# Design review: a minibinder for a Methanomethylovorans helix-turn-helix protein

The starting design was a helical minibinder of 79 residues, set against a helix-turn-helix domain protein from Methanomethylovorans. The target sequence may represent just one domain of that protein. All structures and binding effects described here were predicted by computation, not measured in a laboratory.

Target sequence: MPMSEDPLKSSRKEWIEKIKKEKGIVRNPTEDHDIGLKTLQNPVRRKILSFLAEADRTIEDIQNGFKVDRMQAKFHLDMLENALYIEKIAADGIEQYHLSPRGEAYLENVKPGNVNRKL

Starting design: SLSPEELKRLKKRFRELYRRYGKDFTPEMRRFFDFFMNYDPDNPSSSSPSDPSLFPFAPEMDLDDMEAFLKFMERNIRR

The two are predicted to dock like this:
Amino acid sequence: MPMSEDPLKSSRKEWIEKIKKEKGIVRNPTEDHDIGLKTLQNPVRRKILSFLAEADRTIEDIQNGFKVDRMQAKFHLDMLENALYIEKIAADGIEQYHLSPRGEAYLENVKPGNVNRKL
Amino acid sequence: SLSPEELKRLKKRFRELYRRYGKDFTPEMRRFFDFFMNYDPDNPSSSSPSDPSLFPFAPEMDLDDMEAFLKFMERNIRR
Repeated sequence: MPMSEDPLKSSRKEWIEKIKKEKGIVRNPTEDHDIGLKTLQNPVRRKILSFLAEADRTIEDIQNGFKVDRMQAKFHLDMLENALYIEKIAADGIEQYHLSPRGEAYLENVKPGNVNRKL
Repeated sequence: SLSPEELKRLKKRFRELYRRYGKDFTPEMRRFFDFFMNYDPDNPSSSSPSDPSLFPFAPEMDLDDMEAFLKFMERNIRR
């Protein structure tokens, strides 16, 4: 059976459009791309994505892992959430952050091929 | 680079935010406010903090990060 396109890419696009519809976000794909690029300019936010790839994390986990106070952690997490790289979840009444399909895609594109150069 | 008028508008908004809510600023908000009010796009090295861990985006700061942080502060202070 021929593979159509990369099913992961298709699934990620579907997820993005689903979330935009659910949250009432009115952004075209060019705007999404621009927001994503600007969000990941900061190396702390890129490292937060890697940290979330290991497990879902609380804001306290981010504070401790990156030696930042709660306001700094919240700012970075809000930026990542607005760019749809992460999503907020609740587990047993505890708010956690989860790597989204878009965040997974980013990390797959920066995997070994020696592209984490400019950090 | 920032246009002088855009920077002036952002400084005015930060100044108003500080006037209204300055007693509620965390130490990090105060350090960012001081950094931003003294930021000189023509000589950024004189404005930059020496320790990047004091400002989450100071070394790579651009207009988009400055505006995003302002909006974030407004949401997190006012409610």

The binder met the target mainly through helix 4. Its Phe69 and Phe72 lay against target Met71 and Phe75, and its Ala68 against target Met79. Earlier in that helix, Asp64 and Asp65 formed salt bridges with target Lys38 and Arg45, respectively. From binder helix 2, Glu28 reached target Asp69 and Met29 reached target Met71. In binder helix 3, Pro56 made a backbone hydrogen bond to target Asn42, and Glu60 rested on target Pro43.

Each step applied one or two edits to the current lead, meaning the best design up to that point.

## The surface around target Met71 and Phe75

Step 1 made the edit F72D in binder helix 4, where the phenylalanine had touched target Met71, Lys74 and Phe75. Predicted binding was reduced, and the variant could not be placed reliably on the target. Aspartate is short and charged, so it was probably a poor cover for this largely nonpolar patch.

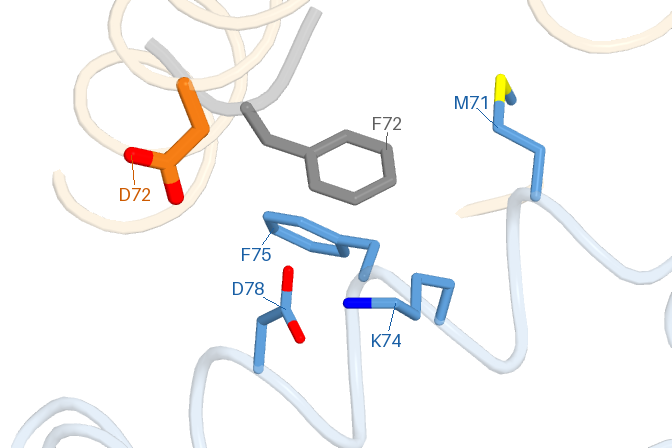
F72D overlaid on the earlier pose, with the old side chain in gray, the new one in orange, and target Met71, Lys74, Phe75 and Asp78 in blue. Dashes in these pictures mark polar contacts in a single prediction; a bond that most other predictions lack is treated as absent in the text.

Step 2 combined F57Y with F72L. Binder Phe57, in helix 3, had only grazed target Asn42 and Phe75, while binder Phe72 covered the patch just described. The pair was predicted to be harmful, and no dependable binding geometry emerged. Leucine is hydrophobic but may have offered too little surface in place of a ring, although the new tyrosine could also have contributed.

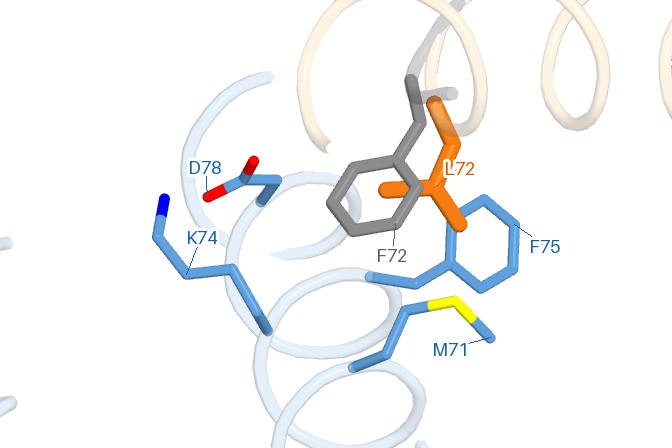
F72L overlaid on the earlier pose, beside target Met71, Lys74, Phe75 and Asp78.

In step 3, M29Q and F72S put polar side chains at two binder positions that had both contacted target Met71. The modelled interaction got weaker, leaving the binder's placement uncertain. Loss of nonpolar cover for that methionine was a plausible cause, but the two effects could not be separated.

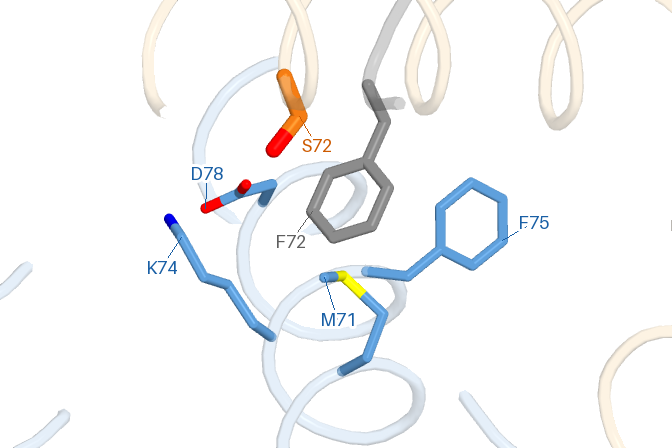
F72S with target Met71, Lys74, Phe75 and Asp78.

Step 4 changed the same two neighbors of target Met71, this time with M29E and F72L. The variant was predicted to bind more weakly and again had no trustworthy pose. Every variant lacking a ring at binder position 72 had now lost ground, which suggested that the site needed a broad side chain.

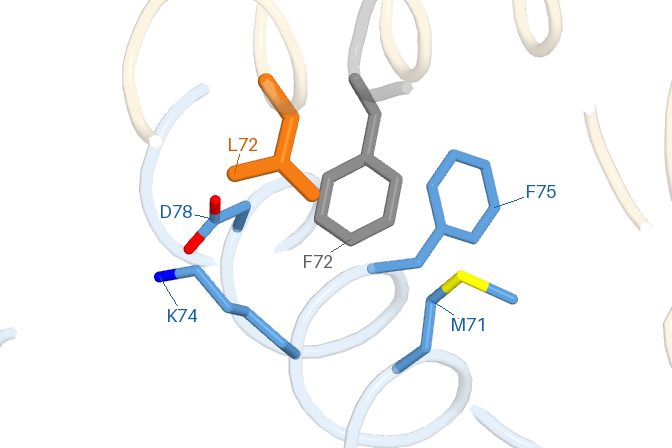
F72L with target Met71, Lys74, Phe75 and Asp78.

Step 5 tested M29L alone, exchanging the flexible binder methionine that lay on target Met71 for a branched side chain. Predicted binding was essentially unchanged. The leucine made no lasting contact with the target, so the original contact probably contributed little. The starting design remained the current lead.

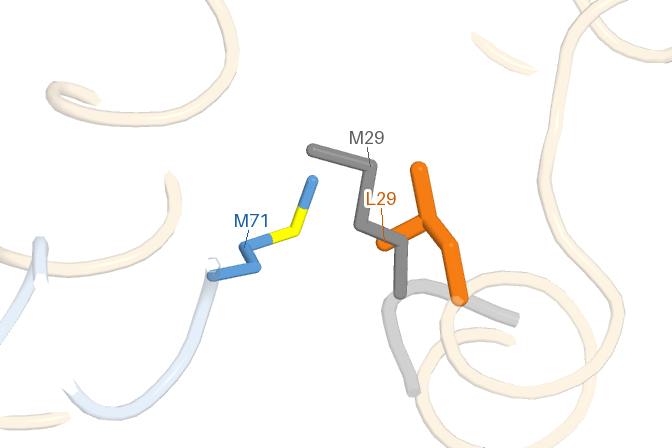
M29L shown with target Met71.

Step 6 brought F55V and F72W together. Binder Phe55, in helix 3, had no consistent partner on the target, whereas binder Phe72 sat on target Met71, Lys74 and Phe75. The modelled interaction got much stronger, and both edits entered the current lead.

Binder Trp72 kept the old partners and also reached target Asp78, lying against it and forming a hydrogen bond. Tryptophan's larger ring system and NH donor seemed well suited to a nonpolar patch bordered by an acid. The whole binder also shifted, bringing its Phe32 onto target Met71, its Ser53 onto target Val68, and its Asp51 near the similarly charged target Asp69. F72W was the likelier source of the gain, though it was not isolated from F55V.

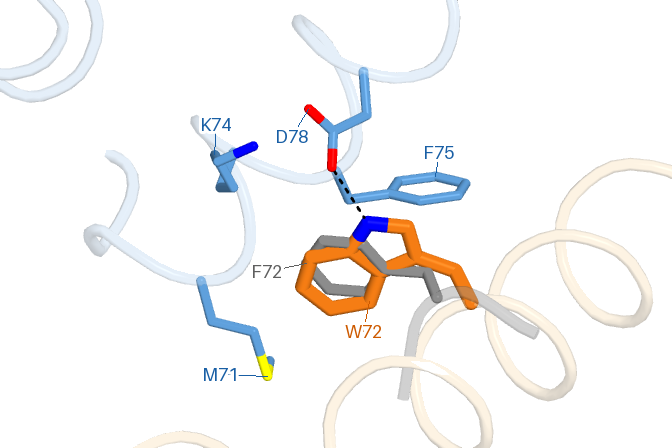
F72W with target Met71, Lys74, Phe75 and Asp78.

## Binder helix 3 and its neighbors

Step 7 consisted of D42N, at a binder loop position without a regular target contact, and E60D, which shortened the glutamate now resting on target Pro43 and Val44. Together they were predicted to be harmless, but brought no clear gain and were not kept. Binder Asp60 gave up that packing and made a backbone hydrogen bond to target Asn42, perhaps an even trade.

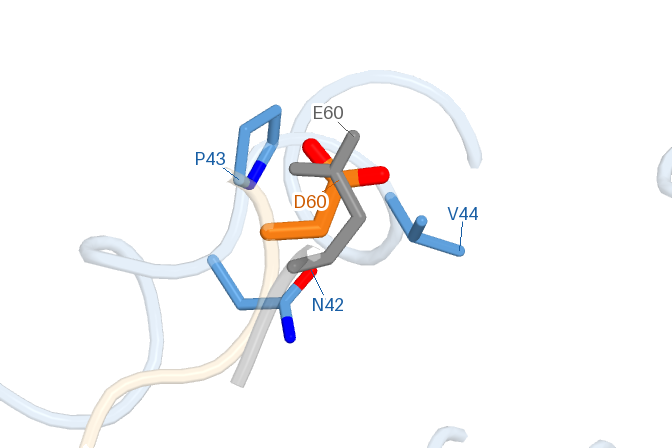
E60D with target Asn42, Pro43 and Val44.

The edit in step 8 was S53K. The binder serine had touched target Val68 and made a backbone hydrogen bond to target Gln72. Predicted binding stayed about the same, and the current lead was retained. The lysine merely brushed target Asp69, and binder Asp51 was no longer near that acid. Either the serine's contacts mattered little or reduced repulsion made up for them.

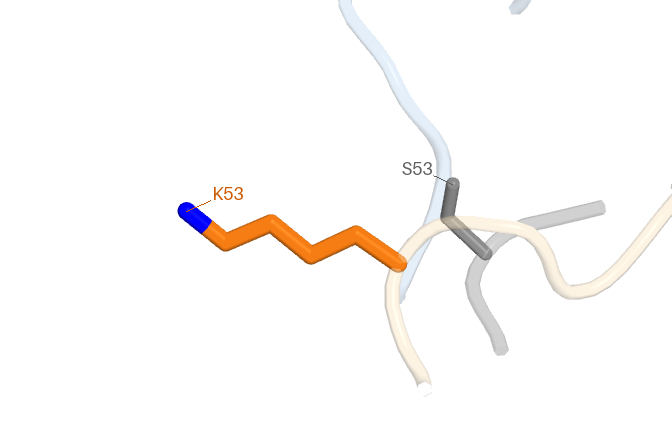
S53K with the old binder overlaid on the new pose and no target residue near enough to show.

Step 9 paired E60Y with F69L. Binder Glu60 had lain on target Pro43 and Val44, and binder Phe69 on target Met71 and Phe75. This variant was predicted to bind far more weakly. The tyrosine kept the glutamate's partners, but the leucine held only target Phe75. A new salt bridge from binder Arg31 to target Asp69, and the departure of binder Asp51 from that acid, did not compensate. Losing the ring at binder position 69 was a likely cause, although E60Y could not be cleared.

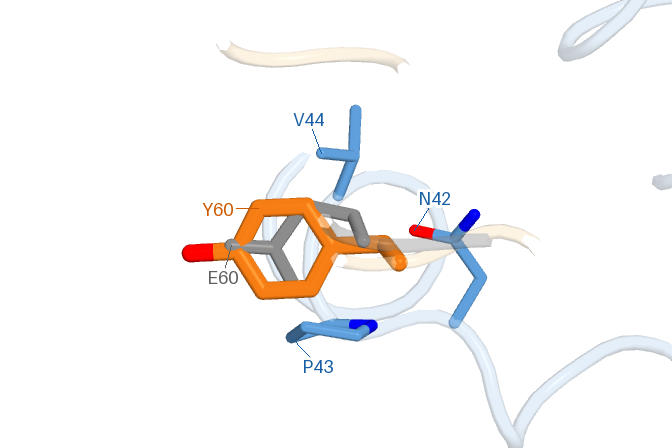
E60Y with target Asn42, Pro43 and Val44.

Step 10 introduced F57R and D64L. In the current lead, binder Phe57 was nestled against target Gln72, Phe75 and His76, while binder Asp64 only skimmed target Lys38 and Gln41. Predicted binding was reduced. The leucine stayed as marginal as the aspartate had been, and the arginine found no stable partner. Lost aromatic packing seemed the simplest explanation, though removing an acid near a target lysine may have added to the cost.

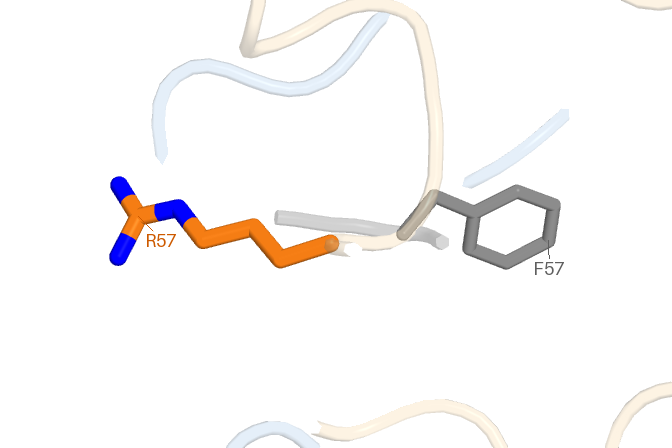
F57R with the old binder overlaid on the new pose and no target residue within drawing distance.

## The aromatic residues of binder helices 2 and 4

In step 11, W72A left a methyl group where the binder tryptophan had spanned target Met71, Lys74, Phe75 and Asp78. The modelled interaction got much weaker, and the binder no longer had a well-defined position. As a lone edit, this supported the view that the tryptophan was an anchor, without separating the value of its packing from that of its hydrogen bond.

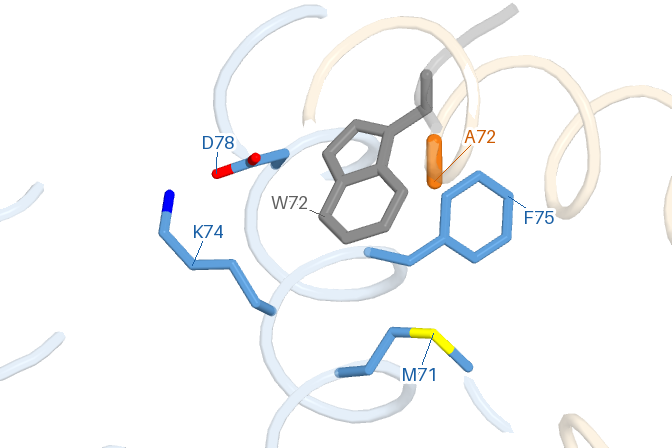
W72A overlaid on the earlier pose, beside target Met71, Lys74, Phe75 and Asp78.

Step 12 joined S53T to F69Y. Binder Ser53 had contacted target Val68 and Gln72, and binder Phe69 had bridged target Met71 and Phe75. The combination was predicted to be very harmful. The threonine had no persistent target contact, the tyrosine retained only target Phe75, and binder Phe32 came away from target Met71. Since S53K had been tolerated, suspicion fell mainly on the tyrosine, whose hydroxyl may have fitted badly among nonpolar neighbors.

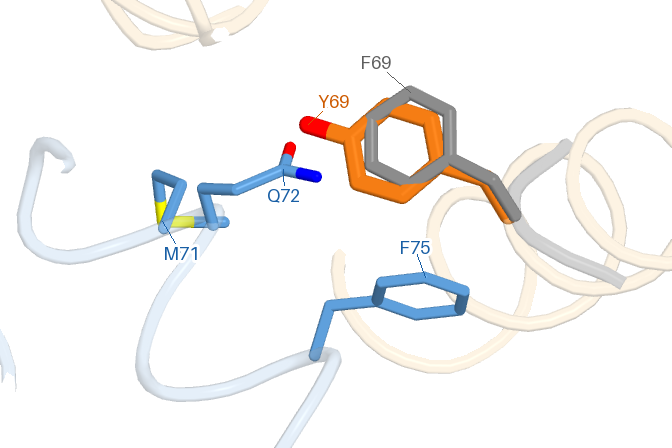
F69Y with target Met71, Gln72 and Phe75.

Step 13 made the single edit F32L in binder helix 2, where the ring had leaned on target Met71. Predicted binding was sharply reduced. The leucine still touched target Met71 and added target Gln72, so the contacts did not explain the result. The phenylalanine may have helped to hold the binder's own helices in position.

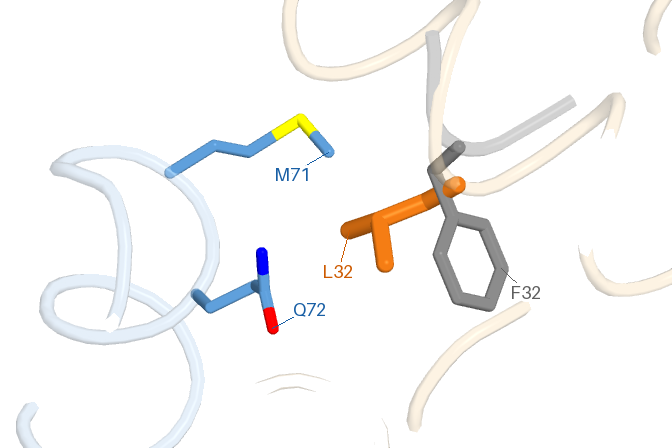
F32L with target Met71 and Gln72.

## The polar rim

Step 14 placed an acid near the end of binder helix 4 with N76E, replacing an asparagine that had no sustained contact with the target. Predicted binding was improved, and the edit joined the current lead. The new contacts gave no clear reason: binder Glu76 lay near target Asp78 and binder Arg79 near target Lys74, both pairings of like charges that would ordinarily repel.

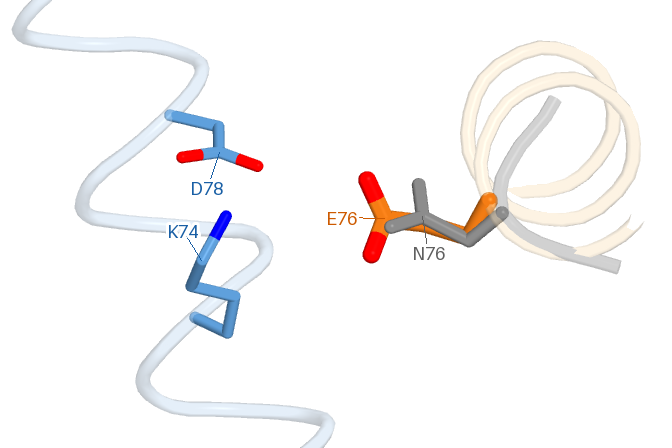
N76E with target Lys74 and Asp78.

Step 15 combined P56R in helix 3 with D62N in the following loop. By then binder Pro56 had no regular target partner, and binder Asp62 made only glancing contact with target Gln41. The variant was predicted to bind more tightly, and both edits were carried forward.

Binder Arg56 donated a hydrogen bond to the backbone of target Lys67, and binder Asn62 formed one with target Gln41. Elsewhere, binder Ser53 gained a hydrogen bond to target Gln72 and binder Glu76 a salt bridge with target Lys74, while binder Phe32 left target Met71. Arginine's reach and asparagine's ability to both donate and accept hydrogen bonds probably suited the rim, but neither edit could be credited alone.

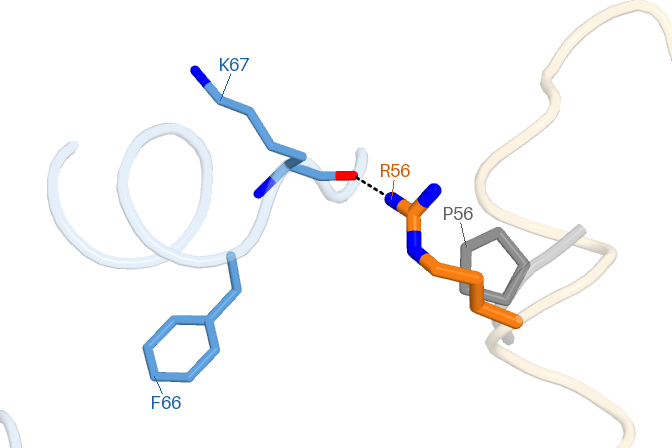
P56R with target Phe66 and Lys67.

## From the end of binder helix 3 into helix 4

Step 16 tried N62H with F69Y, altering the binder asparagine bonded to target Gln41 and the ring lying across target Met71 and Phe75. The modelled interaction became far weaker. The histidine scarcely reached target Gln41, binder Glu28 parted from target Asp69, and binder Glu60 from target Pro43, although binder Arg56 settled against target Lys67. The tyrosine kept both of the ring's partners this time. A poorly accommodated hydroxyl would fit both F69Y variants, but the lost hydrogen bond could also have mattered here.

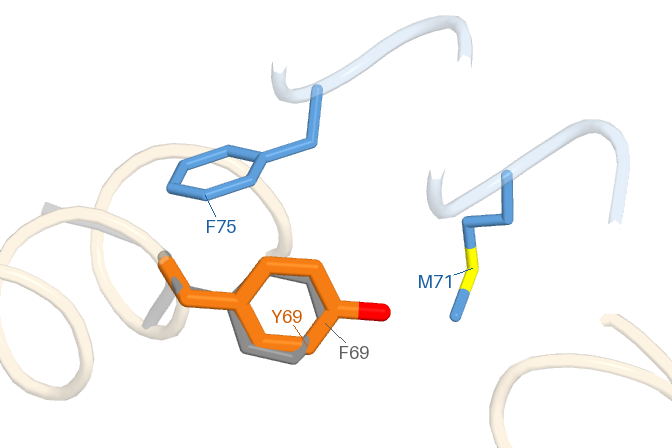
F69Y with target Met71 and Phe75.

Step 17 applied F69V alone, putting a small branched residue in place of the same ring on target Met71 and Phe75. The edit was predicted to be harmful. The valine reached only target Phe75, which lost its contact with binder Phe57. Binder Phe32 and Met73 came against target Met71 without making up the difference. Valine was probably too small to fill the space that phenylalanine had occupied.

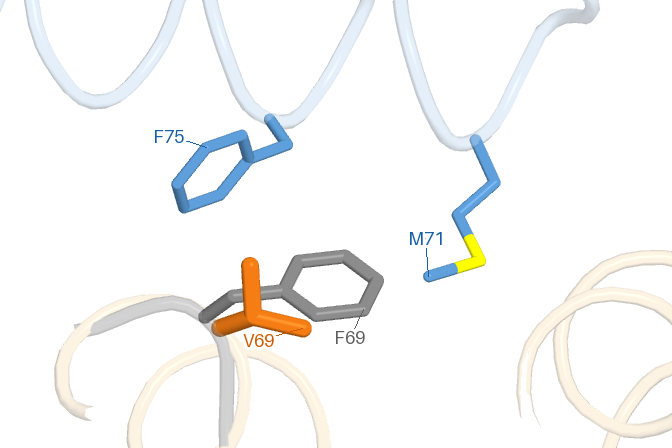
F69V with target Met71 and Phe75.

Step 18 paired E60D with L70V. Binder Glu60 had made a backbone hydrogen bond to target Asn42 and rested on target Pro43, while binder Leu70, in helix 4, had no settled target contact. Predicted binding was effectively unchanged, and neither edit was kept. The aspartate reproduced the glutamate's contacts and the valine stayed out of the interface, suggesting that both positions could tolerate a shorter side chain.

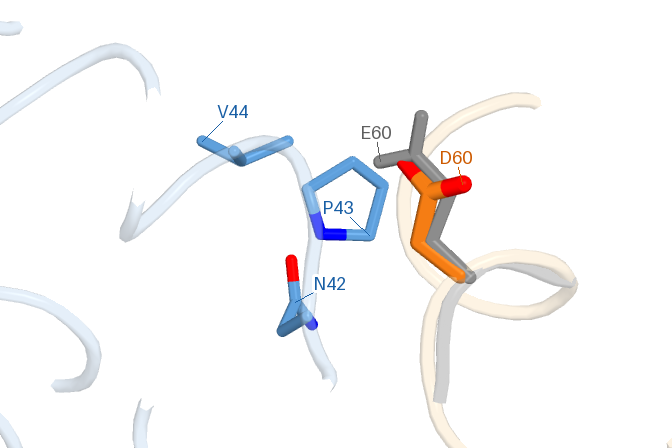
E60D beside target Asn42, Pro43 and Val44.

## The whole interface

The best design overall came from step 15 and carried F55V, P56R, D62N, F72W and N76E. It was predicted to bind much more tightly than the starting design, and its interface was modelled with confidence.

Final design: SLSPEELKRLKKRFRELYRRYGKDFTPEMRRFFDFFMNYDPDNPSSSSPSDPSLVRFAPEMNLDDMEAFLKWMEREIRR

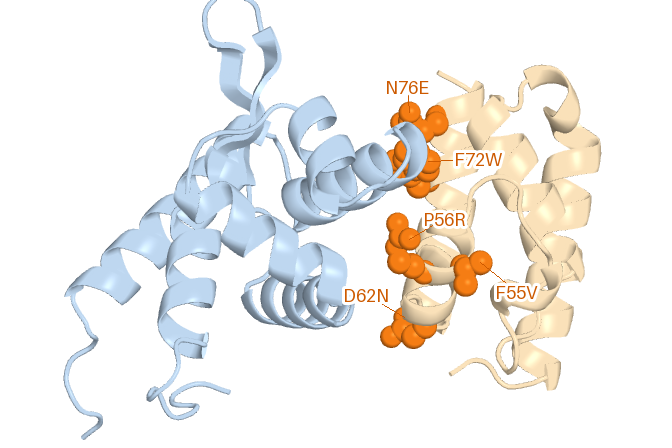
The final complex, with the target in pale blue, the binder in pale orange, and side chains that differ from the start as orange spheres.

Above all, the predictions favored aromatic cover for the surface around target Met71 and Phe75. Binder position 72 did best with tryptophan, which also hydrogen-bonded to target Asp78. Positions 57 and 69 did best with phenylalanine, as did position 32, although its ring no longer touched the target in the final design. Binder Met29, Met61 and Ala68 completed this nonpolar center.

Around it, the favored design offered polar partners: binder Arg56 for the backbone of target Lys67, binder Asn62 for target Gln41, binder Glu76 for target Lys74, and the unedited binder Asp65 for target Asn42 and Arg45. Binder positions 29, 53 and 60 appeared more permissive, accepting leucine, lysine and aspartate, respectively. Nearby like charges persisted in the final design and were a poor guide to outcomes.

The predictions argued against small or nonaromatic residues at binder position 72, leucine at 32 and valine at 69. On the less direct evidence of paired edits, they also disfavored leucine or tyrosine at 69 and arginine at 57. At the center of this interface, they favored keeping the size and shape of the aromatic rings, since a smaller hydrophobic residue was repeatedly not enough.